The target is a putative head-tail connector from Brevundimonas.

Target sequence: MTVTVAEAKAHLGILDDHQDVFISDLLTAATDACTRYIGTDDQPDPLPPIFDQAVKMTVAALYEGREGATVPEEAQALLNDLRPWVFG

Starting minibinder sequence: SKRVIKLLKELENKVKKAKDLPEKEAIKKISNLLRKYAKKIKKEPVDLAGIVSILLKMSAWTLRDAKNPDEEVEKIINIISNLISLYEAMMQ

In silico complex, binder last:
Amino acid sequence: MTVTVAEAKAHLGILDDHQDVFISDLLTAATDACTRYIGTDDQPDPLPPIFDQAVKMTVAALYEGREGATVPEEAQALLNDLRPWVFG
Amino acid sequence: SKRVIKLLKELENKVKKAKDLPEKEAIKKISNLLRKYAKKIKKEPVDLAGIVSILLKMSAWTLRDAKNPDEEVEKIINIISNLISLYEAMMQ
């Protein structure tokens, strides 16, 4: 499922509509970043709900201007089970 | 604010032109353009400069491994166009 602007706003605590296009663009970028993070091969279909939660966390990090990893560490924690298994 | 709009318009034009390159060259060129302009925009004394800079860097990262690069480039152009409109509206 795809995270909507309304869901992202709820996560961020935003009540007005003035930034809807901007938030939509952040969602597009965050969704694609999470997709790259788990890899495009052997993705679950459908993607599990934890993917949507990771997207919301990634939008929040972006909206807050947080420096660091493209997909923030808290989102990575949710997504790691969706990545190919690696001994480590 | 006028400088950020100029930078974003320059970026949009260069990305559109780079689409004419062979796919691997286009991806590399566009990714580099996004990172270059993210650095330039970060320095600007305007609202959202830091967020826009991170957004452009994230787009560059995502483009490098995109399964459908042509689709990803079109999303990126749309993001840049929307950012131009955003800053133009803020000048009103």

All complex structures here are predicted, and every effect on binding is judged from those models rather than measured.

## Trial 1: L55->M

What happens when L55->M is made in helix 3 of the starting binder?

Prediction: Computed binding goes down sharply. Binder L55 rests against target L26 and L62, whereas the methionine variant cannot be placed reliably on the target. Leucine's branched shape may suit this hydrophobic patch better than a longer, flexible chain. The starting design remains the running best.

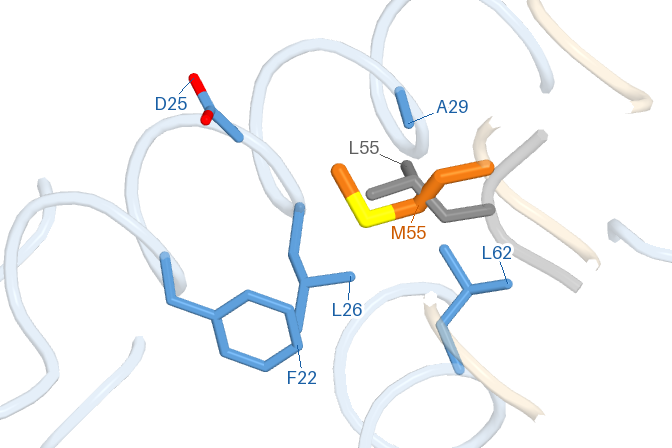
Binder L55->M near target L26 and L62, with the old side chain gray, the new one orange and target residues blue. Each close-up shows one of several predicted models, with close polar atoms joined by dashes; the description keeps to bonds found in a majority of the models.

## Trial 2: I54->Q

How does the binder fare with I54->Q, a polar replacement in helix 3?

Prediction: It is expected to enhance affinity, and Q54 is carried forward. Isoleucine lies against target L62 and G65. Glutamine brushes target L62 and the loop from R66 to A69, while binder M58 gains contact with target T58. A longer, polar side chain plausibly suits this partly charged loop.

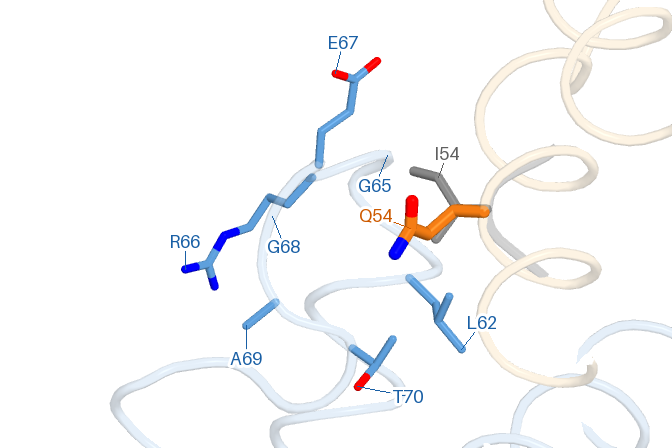
Binder I54->Q beside target L62 and the loop from G65 to T70.

## Trial 3: I51->A

What does shortening a helix 3 side chain with I51->A do?

Prediction: The predicted effect is strongly positive, making this the running best. Both side chains touch target F22 and Y63, but with alanine, binder L48 reaches target Y63, binder V52 meets target F22, and binder Q54 meets target G65. A smaller residue probably lets its neighbours settle closer, outweighing losses that include the salt bridge from binder K75 to target D32.

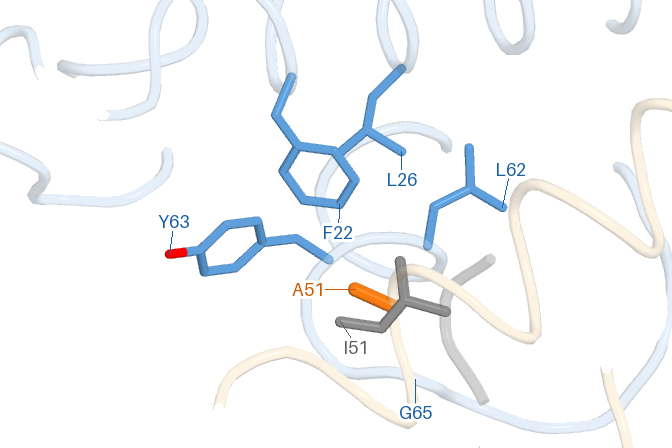
Binder I51->A with target F22, L62 and Y63.

## Trial 4: R64->E

Does reversing a charge in helix 3 with R64->E matter?

Prediction: Computed binding stays about the same. Neither arginine nor glutamate holds a steady contact with the target in this design, which may be why the charge matters little. The running best keeps R64.

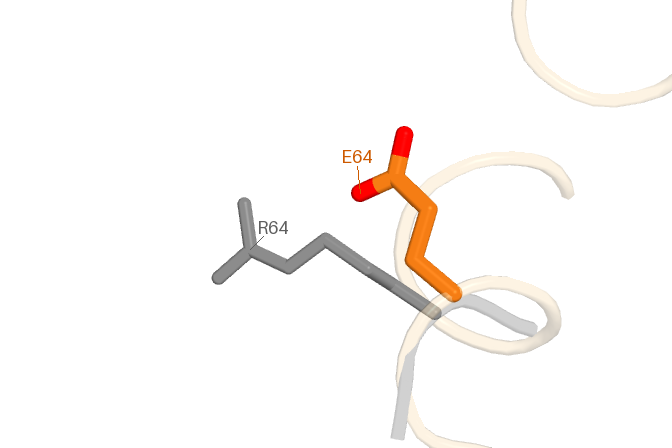
Binder R64->E, with no target residue close enough to draw.

## Trial 5: A26->M

What follows from A26->M, which lengthens a side chain in binder helix 2?

Prediction: The replacement is predicted to be harmless, but brings no gain and is not kept. Neither residue engages the target consistently. Elsewhere, binder Q54 loses contact with target L62 at no evident cost.

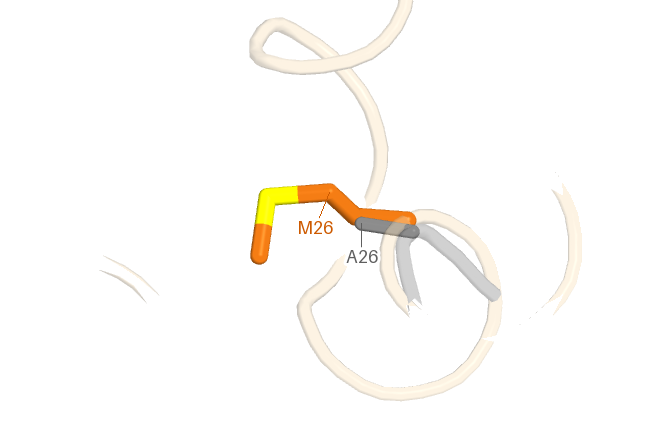
Binder A26->M, too far from the target for any of its residues to appear.

## Trial 6: M58->I

How does M58->I, a branched replacement in helix 3, affect the design?

Prediction: The predicted effect is neutral, so binder M58 stays. Methionine lies across target A29, A33, L62 and T70, while isoleucine keeps only A29 and T70. Binder Q54 also parts from target R66. The shorter hydrophobic side chain seems sufficient, though the contacts do not explain why these losses cost so little.

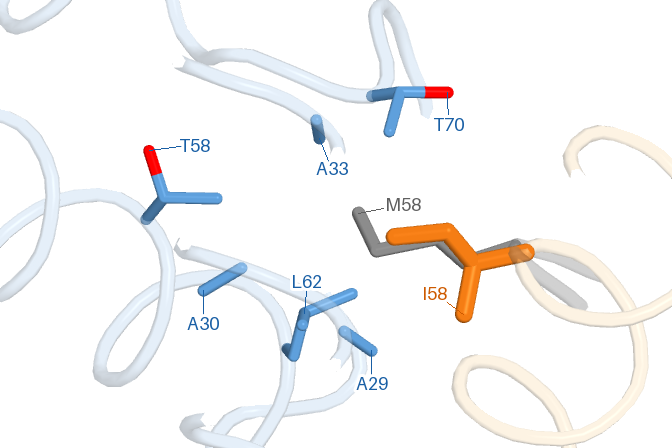
Binder M58->I among target A29, A33, L62 and T70.

## Trial 7: W61->D

What if W61->D exchanges an aromatic ring in helix 3 for an acid?

Prediction: This is expected to reduce affinity, and the running best is unchanged. Tryptophan covers target A33, R36 and T70 and makes a backbone hydrogen bond to R36. Aspartate only grazes R36, and binder K57 loses its salt bridge to target E67. A charge complementary to the arginine apparently cannot replace the ring's broad surface.

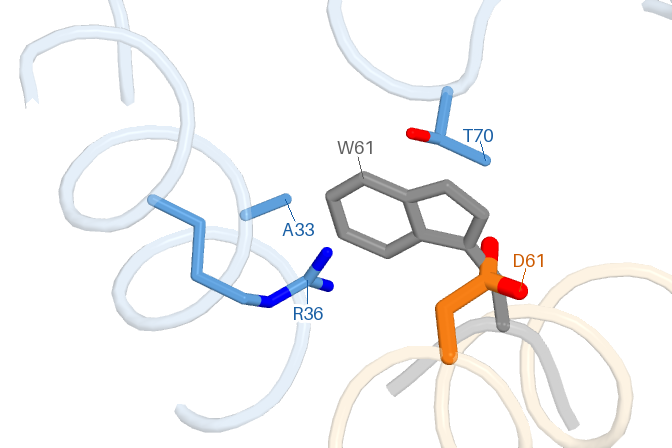
Binder W61->D facing target A33, R36 and T70.

## Trial 8: L55->D

How does binder position 55 respond to L55->D?

Prediction: The replacement is predicted to be very harmful, so L55 stays. In the running best, leucine touches target F22, D25 and L26. Aspartate still meets F22 and L26, but brings its negative charge close to D25. Repulsion and the burial of a charge are likely costs. Since methionine also fares badly here, both shape and hydrophobicity seem to matter.

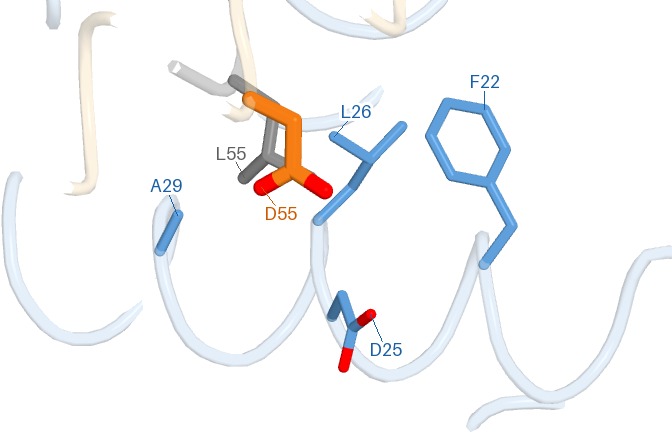
Binder L55->D next to target F22, D25 and L26.

## Trial 9: T62->V

What comes of T62->V, which trades a hydroxyl for a methyl group in helix 3?

Prediction: Computed binding goes up, and V62 joins the running best. Threonine makes a backbone hydrogen bond to target R36, whereas valine nestles against target D32 and A33. Elsewhere, contacts form with target T40, T58 and E67, although binder L55 loses target F22 and D25. A nonpolar side chain of similar size may sit better on this target helix.

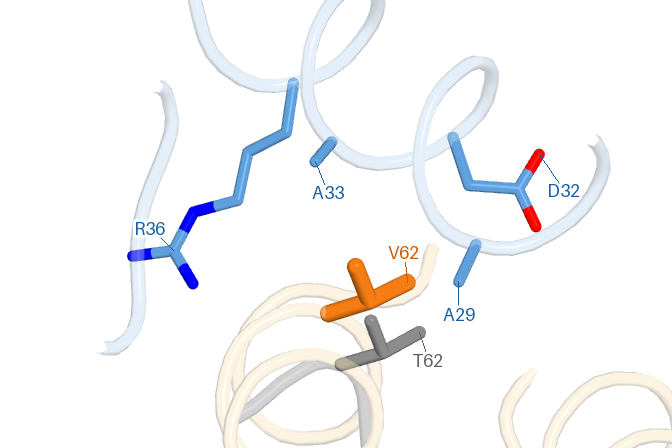
Binder T62->V alongside target D32, A33 and R36.

## Trial 10: S59->L, R64->E and E72->A

What is the joint effect of S59->L and R64->E in helix 3 and E72->A in helix 4?

Prediction: Together they are expected to enhance affinity, and all three are carried forward. Binder L59 lightly touches target A29 and binder E64 skims target R36, where the old residues have no steady contact. Binder A72 makes no lasting contact, but removes a negative charge near target D32. Binder K75 also gains contact with target T28.

Relieved repulsion and added packing are both plausible reasons, but no single replacement can take the credit. R64->E alone is neutral in trial 4, on an earlier design.

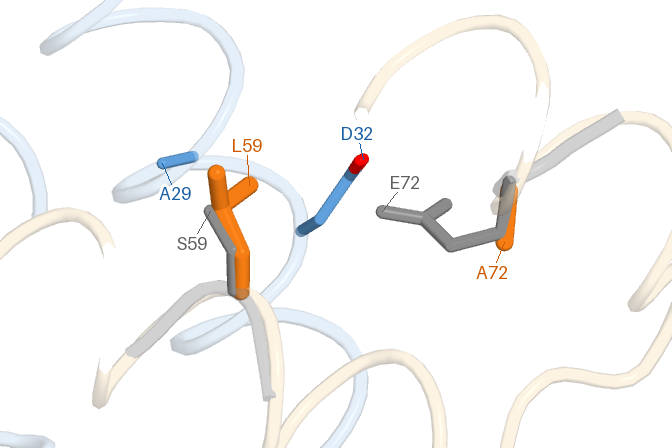
Binder E72->A and S59->L with target A29 and D32.

## Trial 11: A51->M

How does the running best take to A51->M in helix 3?

Prediction: The predicted effect is strongly negative, and A51 is retained. Like alanine, methionine touches target F22 and Y63, but binder L48 loses both and binder V52 loses F22. New contacts with target R36 and Y37 do not compensate. As with the original isoleucine, bulk here probably holds neighbouring residues away from the aromatic patch.

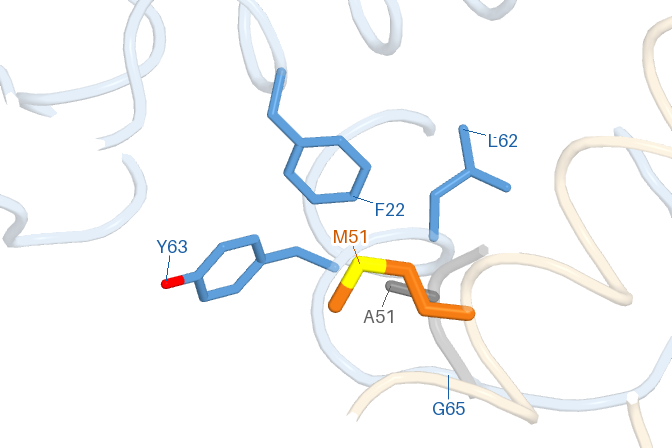
Binder A51->M close to target F22 and Y63.

## Trial 12: K42->H

What does K42->H change in binder helix 2?

Prediction: Affinity is expected to change little, and K42 remains. Lysine's salt bridge with target E67 gives way to a hydrogen bond from histidine, and binder W61 picks up target Y37. One polar interaction seems able to stand in for the other.

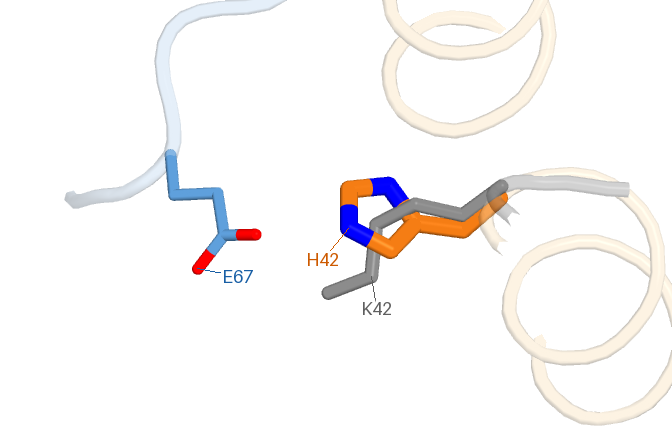
Binder K42->H opposite target E67.

## Trial 13: V62->W

What happens when V62->W puts an aromatic side chain in helix 3?

Prediction: Computed binding goes down steeply, so the running best keeps V62. Valine sits against target D32 and A33. Tryptophan contacts target D32 and R36 and hydrogen bonds to both, the latter through backbone. Meanwhile binder M58, W61 and D65 lose packing against target T58, V71 and R36, respectively. The large ring likely disturbs the surrounding fit more than its own contacts repay.

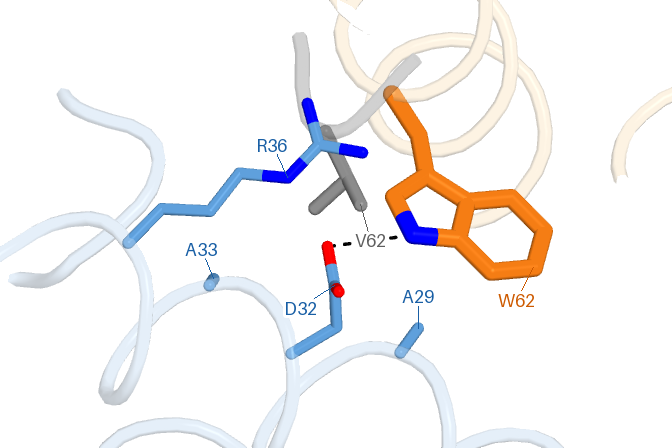
Binder V62->W near target D32, A33 and R36.

## Trial 14: E64->D

Does shortening an acid in helix 3 with E64->D make a difference?

Prediction: Computed binding holds about level, and the replacement is not adopted. Glutamate only just reaches target R36, and aspartate has no steady partner. Together with trial 4, this suggests that binder position 64 contributes little.

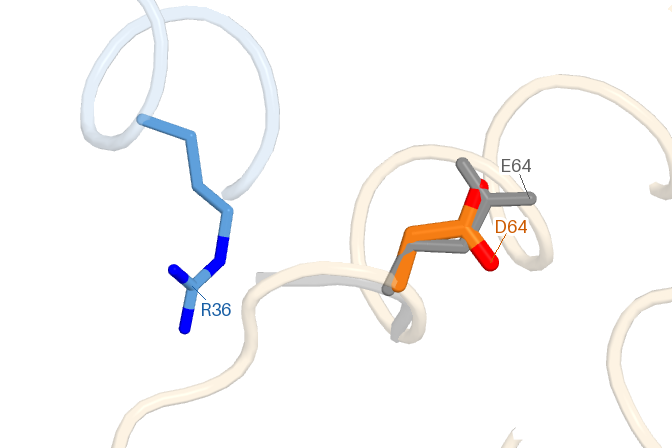
Binder E64->D shown with target R36.

## Trial 15: A51->S

What is the result of adding a hydroxyl to helix 3 with A51->S?

Prediction: It is predicted to be harmless, though alanine stays in the running best. Serine preserves the contacts with target F22 and Y63 and adds hydrogen bonds to the backbone of target L62 and Y63, without a net gain. Across isoleucine, methionine, alanine and serine, small size appears to be what counts.

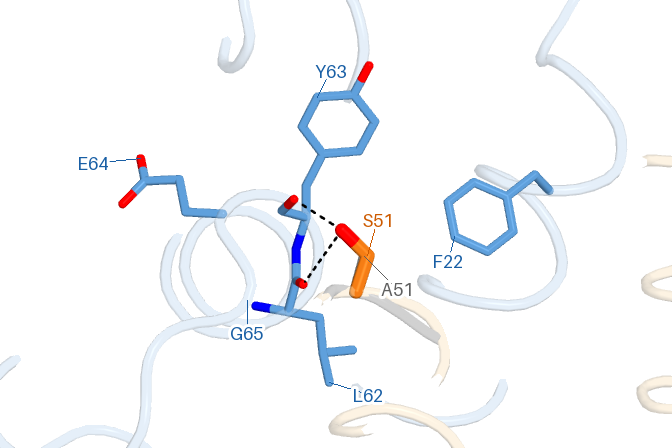
Binder A51->S beside target F22, L62 and Y63.

## Trial 16: L48->K

How does L48->K, in the loop before helix 3, affect the binder?

Prediction: The predicted effect is roughly neutral, and L48 is kept. Leucine leans on target F22 and Y63. Lysine keeps F22, gives up Y63 and hydrogen bonds to target Q19, while binder N82 gains packing against target D25. The new contacts may offset the lost one.

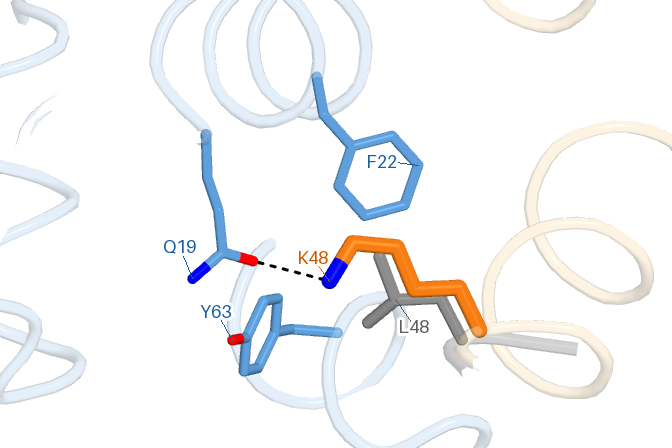
Binder L48->K with target Q19, F22 and Y63.

## What the target wants

The overall best is the design from trial 10, carrying I51->A, I54->Q, S59->L, T62->V, R64->E and E72->A. Its computed binding is far better than that of the start, and its interface is modelled with confidence.

Final sequence: SKRVIKLLKELENKVKKAKDLPEKEAIKKISNLLRKYAKKIKKEPVDLAGAVSQLLKMLAWVLEDAKNPDEAVEKIINIISNLISLYEAMMQ

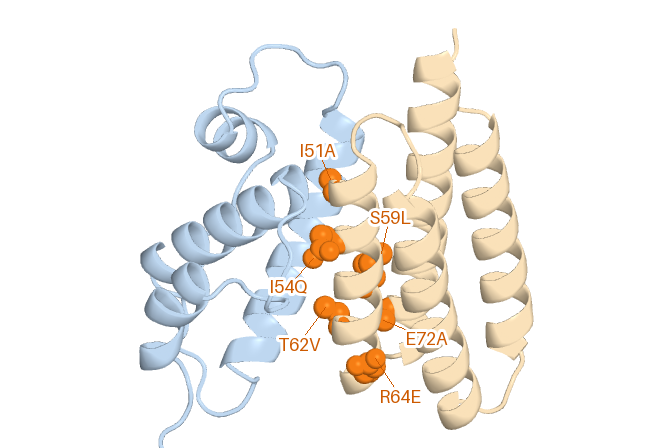
The whole final complex, with the target pale blue, the binder pale orange and side chains that differ from the start as orange spheres.

The predictions favor an interface carried by binder helix 3. It does best with a small residue at position 51 against target F22 and Y63, leucine at 55 against target L26, tryptophan at 61 across target A33, R36 and T70, and compact valine at 62 against target D32 and A33. Glutamine is preferred to isoleucine at binder position 54, beside the target loop, and binder L59, E64 and A72 are favored as a group.

Around this core, binder V52, L83 and L86 surround target F22, and binder K57, D65 and K75 form salt bridges with target E67, R36 and D32, respectively, though none is tested directly. Binder positions 26, 42, 48, 58 and 64 tolerate the replacements tried.

The predictions argue against bulky side chains at binder positions 51 and 62, methionine or aspartate at 55, and aspartate at 61. They favor side chains that fit their own site while letting their neighbours reach the target.